Mutations in a nanobody modelled against a Spirochaetota cell division protein

A tyrosine on one strand of the target, a cell division protein from Spirochaetota, was the most distinctive residue of the site, lying within reach of both CDR1 and CDR3 of a 118-residue nanobody. All structures and outcomes were computed rather than measured, with each mutation judged by how a predictive model rated the interface.

Target sequence: MNKHAGNRKVRTVFGRETHFTGTLKFKESLQINGRFDGIINSSGFLMVETGAVVNADIKTDTLVVAGTIKGDVYAAERLELLHGGKIIGNIRCLYLIAADSTSIQGRCDMIKDAADIDVFSLPLDQLKKSVNRVD

Starting nanobody sequence: QVQLVESGGGLVQPGGSLRLSCVASGFTVREYLMNWFRQAPGKEREFVAGVTAGQGIPYYADSVKGRFTVSRDDAKNTVYLQMNSLKPEDTGVYYCKRDRSSLGGSLWGQGTQVTVSS

Structure prediction before any mutation:
């Protein structure tokens, strides 16, 4: 039984051997298992699977990362870093979840409200120092 | 108060199946990345499987892909781990974990013992 039928789960998958370059725009969902270079502009769900490498500036509502992203990330709703997930770049998101063994190298700014811009943001270095104990 | 309570562990023969449950109190499992870890005697805890917040996408360690299925029941605020084709190497204490987020800190359950032995 497909437990994801009729849900806004991942519906499009770029396979492990794929290498796309350019600008991606979508409203639904996408999973990248291979390589992508460029810009991703979405109002939907993006997953970067283990082994995938995304060199892109990313705007999306929800982002789940098990692989590697190099570029700046804006996740209007949620950013989830799964075990082994790595982001090299600046991050702006409303809600951040980070598993053990994840890596963020860059500034991390938290949004207070999806409708409001959080003007009290800190560089990632300062954020790491203020919360260096990560459960 | 916040807590996770695992259950469903036990003794089973190789090739058997078990279903673990992790009941959460004091928070909504849908809002967090929920994971299963296991620890064999004398070894470090290792990741087994997890389910993402919101949409509930399952994620697995290579050693259990195809044999284990993680799922989440939002109405019961419970995370499950269905373990099939169990091997002696799957023996250990299985822990449910809530990963930290901007909403709250990480949380471990007490664990449930799984023993796979002939």
């Amino acid at each position: 039984m497909n437990k994801h039928a009729g849900n806004r789960k991942v519906r499009t998958v770029f396979g492990r051997e794929t290498h796309f370059t350019g600008t991606l725009k979508f409203k639904e969902s996408l999973q990248i298992n291979g390589r992508f270079d460029g810009i991703i502009n979405s109002s939907g769900f993006l997953m970067v699977e283990t082994g995938a490498v995304v060199n892109a500036d990313i705007k999306t509502d929800t982002l789940v990362v098990a692989g590697t992203i190099k570029g700046d990330v804006y996740a209007a709703e949620r950013l989830e870093l799964l075990h082994g997930g790595k982001i090299i770049g600046n991050i702006r998101c409303l809600y951040l979840i980070a598993a053990d063994s994840t890596s963020i190298q860059g500034r991390c700014d938290m949004i207070k409200d999806a409708a409001d811009i959080d003007v009290f943001s800190l560089p990632l270095d300062q954020l790491k120092k203020s919360v260096n104990r990560v459960d | 108060q916040v807590q996770l309570v695992e259950s469903g562990g036990g003794l089973v023969q190789p090739g058997g199946s078990l279903r673990l449950s992790c009941v959460a109190s004091g928070f909504t499992v849908r809002e967090y990345l929920m994971n299963w870890f296991r620890q064999a005697p004398g070894k470090e805890r290792e990741f087994v499987a997890g389910v993402t917040a919101g949409q509930g996408i399952p994620y697995y360690a290579d050693s259990v892909k195809g044999r284990f299925t993680v799922s989440r029941d939002d109405a019961k605020n419970t995370v499950y781990l269905q373990m099939n084709s169990l091997k002696p190497e799957d023996t250990g204490v299985y822990y449910c974990k809530r990963d930290r987020s901007s909403l709250g800190g990480s949380l471990w359950g007490q664990g449930t013992q799984v023993t796979v032995s002939s």

Residues were numbered sequentially along each chain, without an antibody numbering scheme. In the starting model, nanobody CDR3 ran beside the target stretch from that tyrosine, Y95, to D100, while CDR2 faced target F45, M47, R78, E80 and L82. Each mutant was made from, and compared with, the parent sequence, meaning the best design up to that point.

Mutation of S to D at position 101 in CDR3 was predicted to impair binding. The serine had hydrogen-bonded to target Y95 and rested against Y95 and I97, whereas the mutant could not be docked with confidence. A carboxylate is costly to strip of water and may have been poorly suited to these largely nonpolar neighbours.

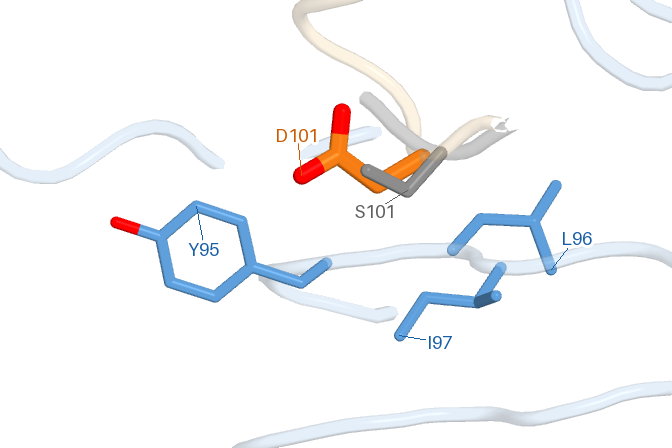
S to D at position 101 near target Y95, L96 and I97, with the old side chain gray, the new one orange and target residues blue. Dashes in these pictures mark polar contacts in a single prediction; the text follows the consensus of the predictions, so the two can differ.

With Q to G at position 55 in CDR2, the modelled interface deteriorated. The glutamine had lain against target F45, and the placement of the mutant was uncertain. Glycine leaves no side chain to cover the ring and also loosens the backbone, either of which could have contributed.

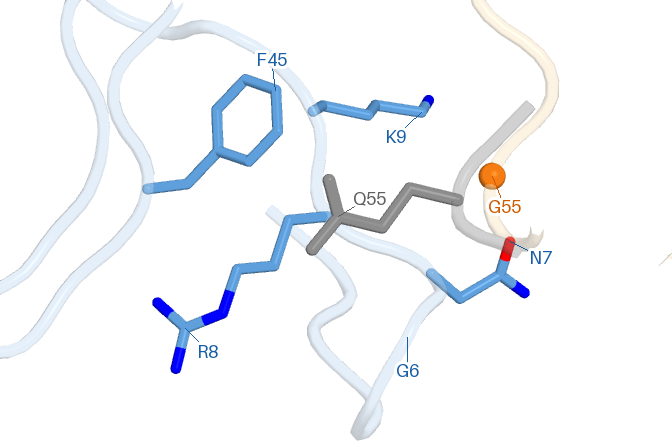
Q to G at position 55, with target R8, K9 and F45.

Changing S to G at position 102 in CDR3 also impaired predicted binding. The serine had paired its backbone with that of target L96 and made a further hydrogen bond to the L96 backbone. No reliable complex emerged for the mutant. Glycine can still pair through its backbone, so the missing hydroxyl or the added flexibility was a likelier cause.

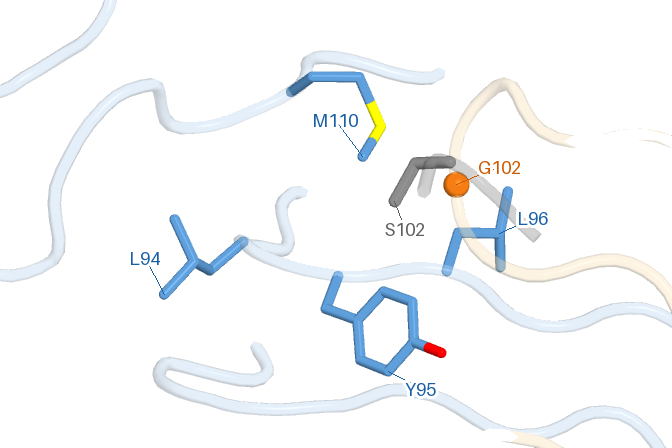
S to G at position 102, overlaid on the earlier design's pose, with target L94, Y95, L96 and M110.

The mutation Y to N at position 59 in CDR2 left the modelled interface about as good as before. The tyrosine had touched target A66 and L82 and hydrogen-bonded to the backbone of H83, while asparagine kept only the L82 contact. The lost interactions apparently mattered little, but without a gain the starting design remained the parent sequence.

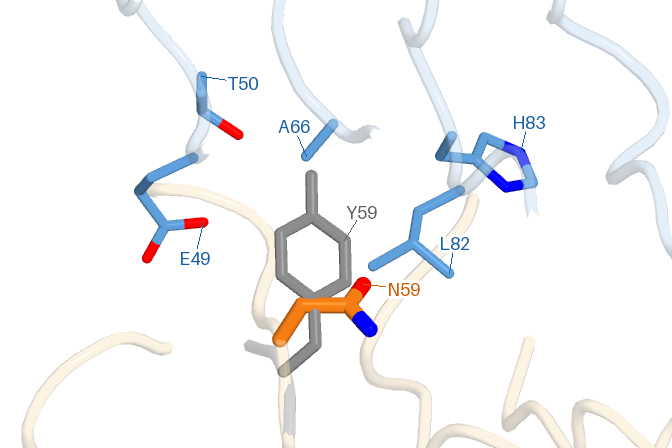
Y to N at position 59, with target A66, L82 and H83.

A mutant combining Q to F at position 55 with D to G at position 99 in CDR3 was predicted to bind less well. In the parent sequence, Q55 met target F45, and D99 met target A99 while lying near the like charge of target D100. An aromatic partner for F45 and relief from repulsion might both have seemed favorable, yet the mutant found no dependable position. The two effects could not be separated.

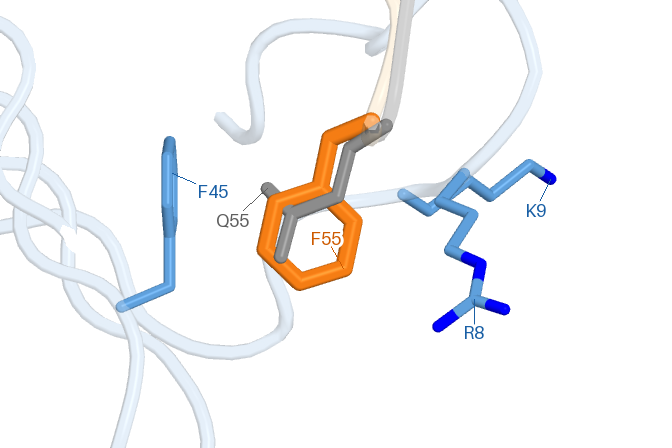
Q to F at position 55, with target R8, K9 and F45.

The modelled interface deteriorated with the single mutation D to Y at position 99. Tyrosine removed the negative charge near target D100 but put a bulky ring where aspartate had touched A99, and the docking became uncertain. Removing that charge was therefore not enough to help, at least with so large a replacement.

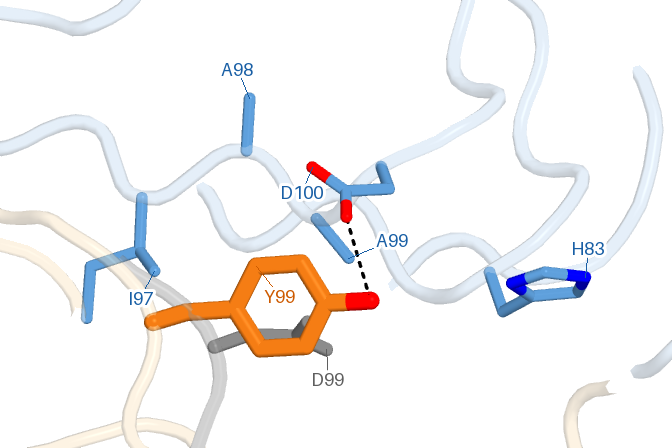
D to Y at position 99, with target I97, A98, A99 and D100.

Mutation of Q to E at position 55 was predicted to improve binding greatly. Glutamate retained the contact with target F45, reached K9 and formed a salt bridge with R78. Being nearly the same shape as glutamine, it probably preserved the fit while adding a charge that complemented these basic neighbours. This mutant became the parent sequence.

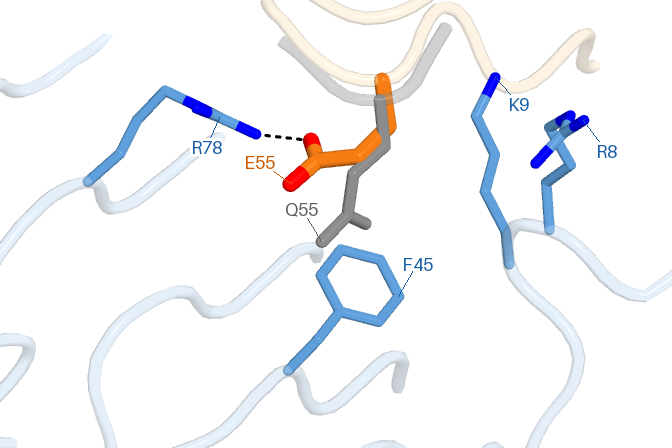
Q to E at position 55, with target R8, K9, F45 and R78.

On this background, S to K at position 102 made the modelled interface deteriorate sharply. The serine's hydrogen bonds to the backbone of target L96 gave way to an unresolved binding mode. A long, charged side chain may have been hard to accommodate where the two backbones met, and together with the glycine result this suggested a need for a small polar residue.

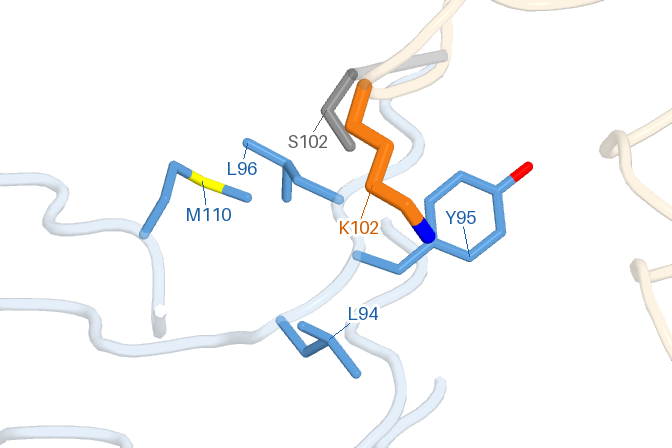
S to K at position 102, overlaid on the earlier design's pose, with target L94, Y95, L96 and M110.

Pairing R to M at position 100 with S to Q at position 102, both in CDR3, severely impaired predicted binding. Nanobody R100 had made a backbone hydrogen bond with target A98 and a salt bridge with target D100, and S102 had bonded to L96. The mutant could not be placed reliably. Methionine cannot form a salt bridge and glutamine is considerably longer than serine, so either mutation could have been responsible.

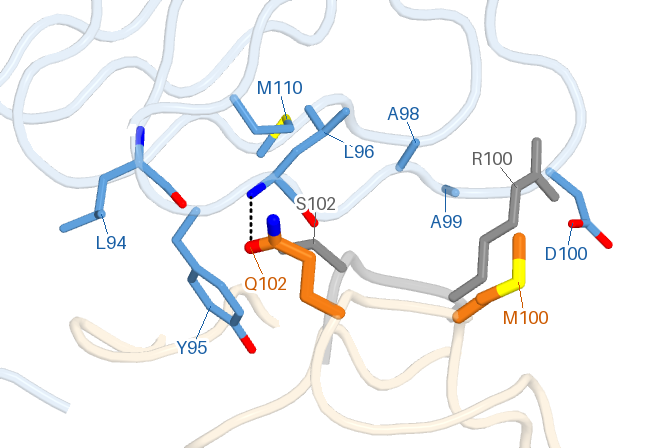
R to M at position 100 and S to Q at position 102, with target L96, A98 and D100.

A large deterioration of the modelled interface followed S to L at position 101. Serine had fitted against target Y95 and I97, but the leucine mutant had no well-defined docking. Since both a charged and a hydrophobic replacement had fared poorly, limited room for anything larger than serine was a plausible common explanation.

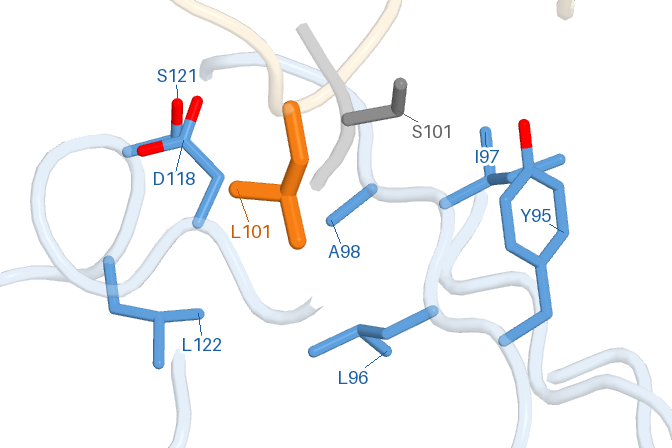
S to L at position 101, with target Y95, L96, I97 and A98.

The mutant carrying Y to I at position 32 in CDR1 and I to W at position 57 in CDR2 was predicted to bind much less well. Nanobody Y32 had only grazed target Y95 and I97, while I57 had nestled against F45 and M47. The model could not settle on a complex. Tryptophan may have crowded that patch, or the tyrosine may have supported the nanobody's own loops, but neither mutation was tested alone.

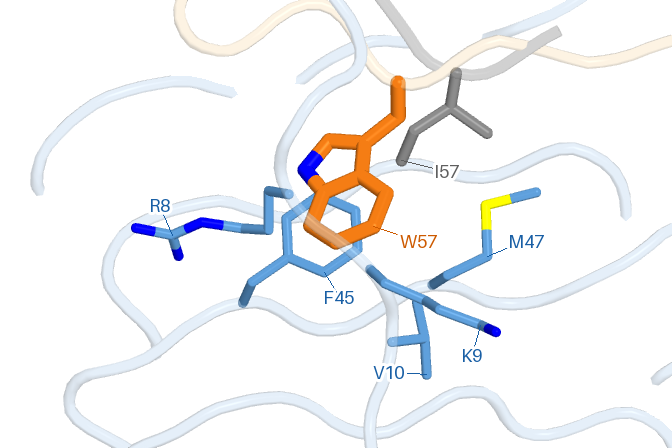
I to W at position 57, with target K9, F45 and M47.

Exchanging L for M at position 103 in CDR3 made no appreciable difference to the modelled interface. Methionine leaned on target Y95 as leucine had, consistent with their similar size and nonpolar character. The mutation was not carried forward.

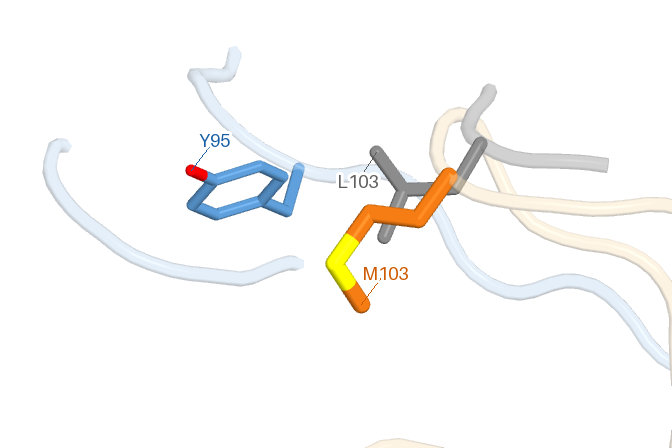
L to M at position 103, with target Y95.

Predicted binding was also essentially unchanged by T to N at position 52 in CDR2 together with L to V at position 103. Threonine had touched target E80 and L82, whereas asparagine touched and hydrogen-bonded to E80 but lost L82. Valine still met Y95, and nanobody E55 now lay close to the like charge of target E80. Gains and losses may have cancelled, and neither mutation was kept.

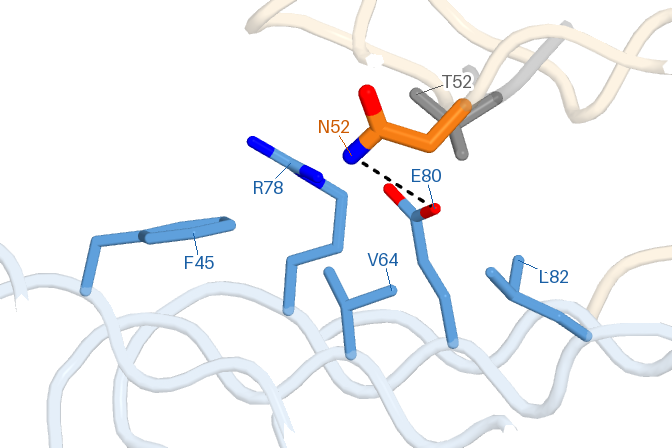
T to N at position 52, with target R78, E80 and L82.

Combining E to L at position 31 in CDR1 with D to L at position 99 was predicted to impair binding greatly. Nanobody E31 had hydrogen-bonded to target Y95 through its backbone, which leucine could in principle also do, and D99 had contacted target A99. The mutant's orientation was uncertain, and the contacts did not explain the loss. Every uncharged replacement at position 99 had now appeared in a poorer mutant, although only tyrosine had been tested alone.

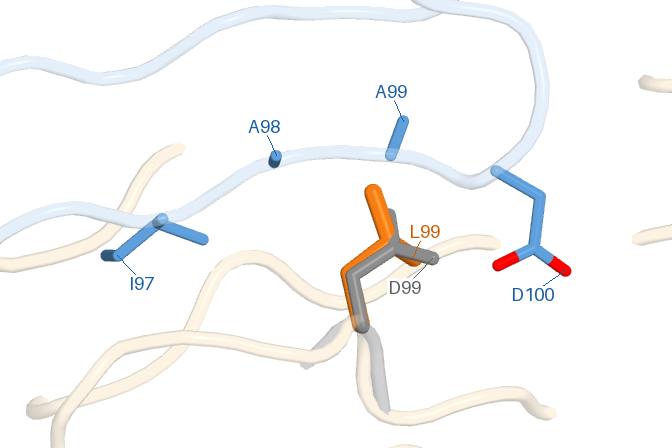
D to L at position 99, overlaid on the earlier design's pose, with target I97, A98, A99 and D100.

The modelled interface improved substantially with D to E at position 99. Glutamate kept the contact with target A99 and remained near the like charge of target D100, but it now hydrogen-bonded to the D100 backbone. Nanobody R100 also gained a hydrogen bond to the backbone of target A98. The extra methylene probably let the carboxylate reach a partner that aspartate could not. This mutant became the parent sequence.

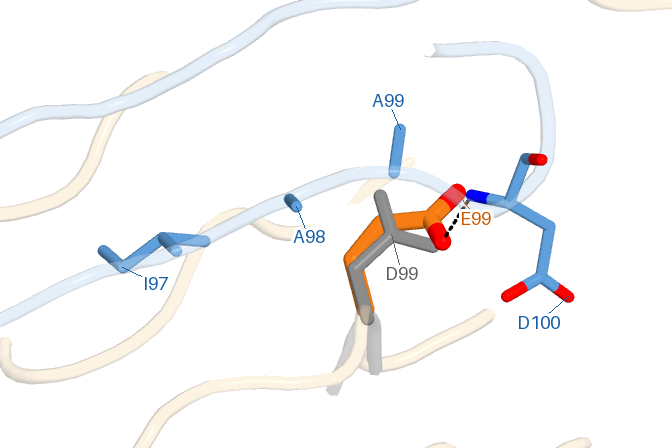
D to E at position 99, with target I97, A98, A99 and D100.

Mutation of L to R at position 33 in CDR1 caused a steep decline in predicted binding. Leucine had sat against target L82 and I97, and no trustworthy complex was obtained with arginine. Forcing a long, charged side chain into this hydrophobic contact was the likely cause.

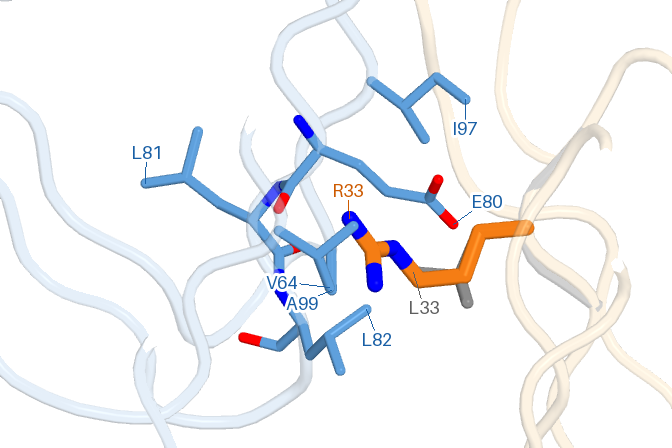
L to R at position 33, overlaid on the earlier design's pose, with target E80, L82 and I97.

With G to F at position 54 in CDR2 and L to R at position 103, the modelled interface improved. Glycine had scarcely reached target R78, whereas phenylalanine lay against both R78 and Y95. Arginine maintained the contact that leucine had made with Y95. Aromatic rings associate well with arginine and tyrosine, making the added ring a plausible source of the gain, but neither mutation was isolated. Both were carried forward.

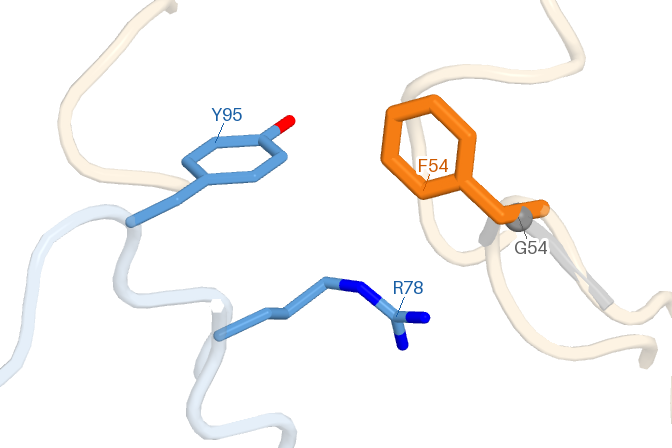
G to F at position 54, with target R78 and Y95.

This mutant was the best design overall, differing from the start by F54, E55, E99 and R103. Its interface was modelled with confidence and was predicted to be far better than the starting one.

Final nanobody sequence: QVQLVESGGGLVQPGGSLRLSCVASGFTVREYLMNWFRQAPGKEREFVAGVTAFEGIPYYADSVKGRFTVSRDDAKNTVYLQMNSLKPEDTGVYYCKRERSSRGGSLWGQGTQVTVSS

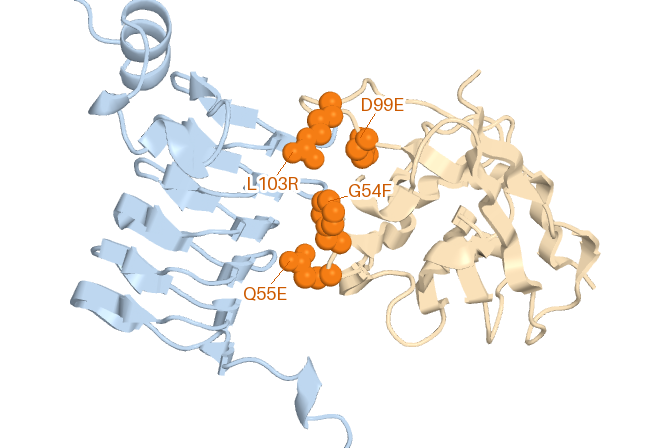
The final complex, with the target pale blue, the nanobody pale orange and side chains that differ from the start as orange spheres.

Taken together, the predictions favored a binder that followed the target backbone from L96 to D100 while covering the neighbouring nonpolar surface. In nanobody CDR3, this meant small serines at positions 101 and 102 and a glutamate at 99 long enough to reach the target backbone, with K97 and R100 forming salt bridges to target D100. Elsewhere the predictions favored glutamate at position 55 beside target F45 and R78, and leucine at 33 against target L82 and I97. Support for I57 against target F45 and M47, and for F54 against target R78 and Y95, came only from double mutants. Positions 52, 59 and 103 appeared more tolerant. The predictions disfavored larger side chains at 101 and 102, glycine at 55 or 102, arginine at 33, and trading the acid at 99 for an uncharged residue merely to avoid a nearby like charge.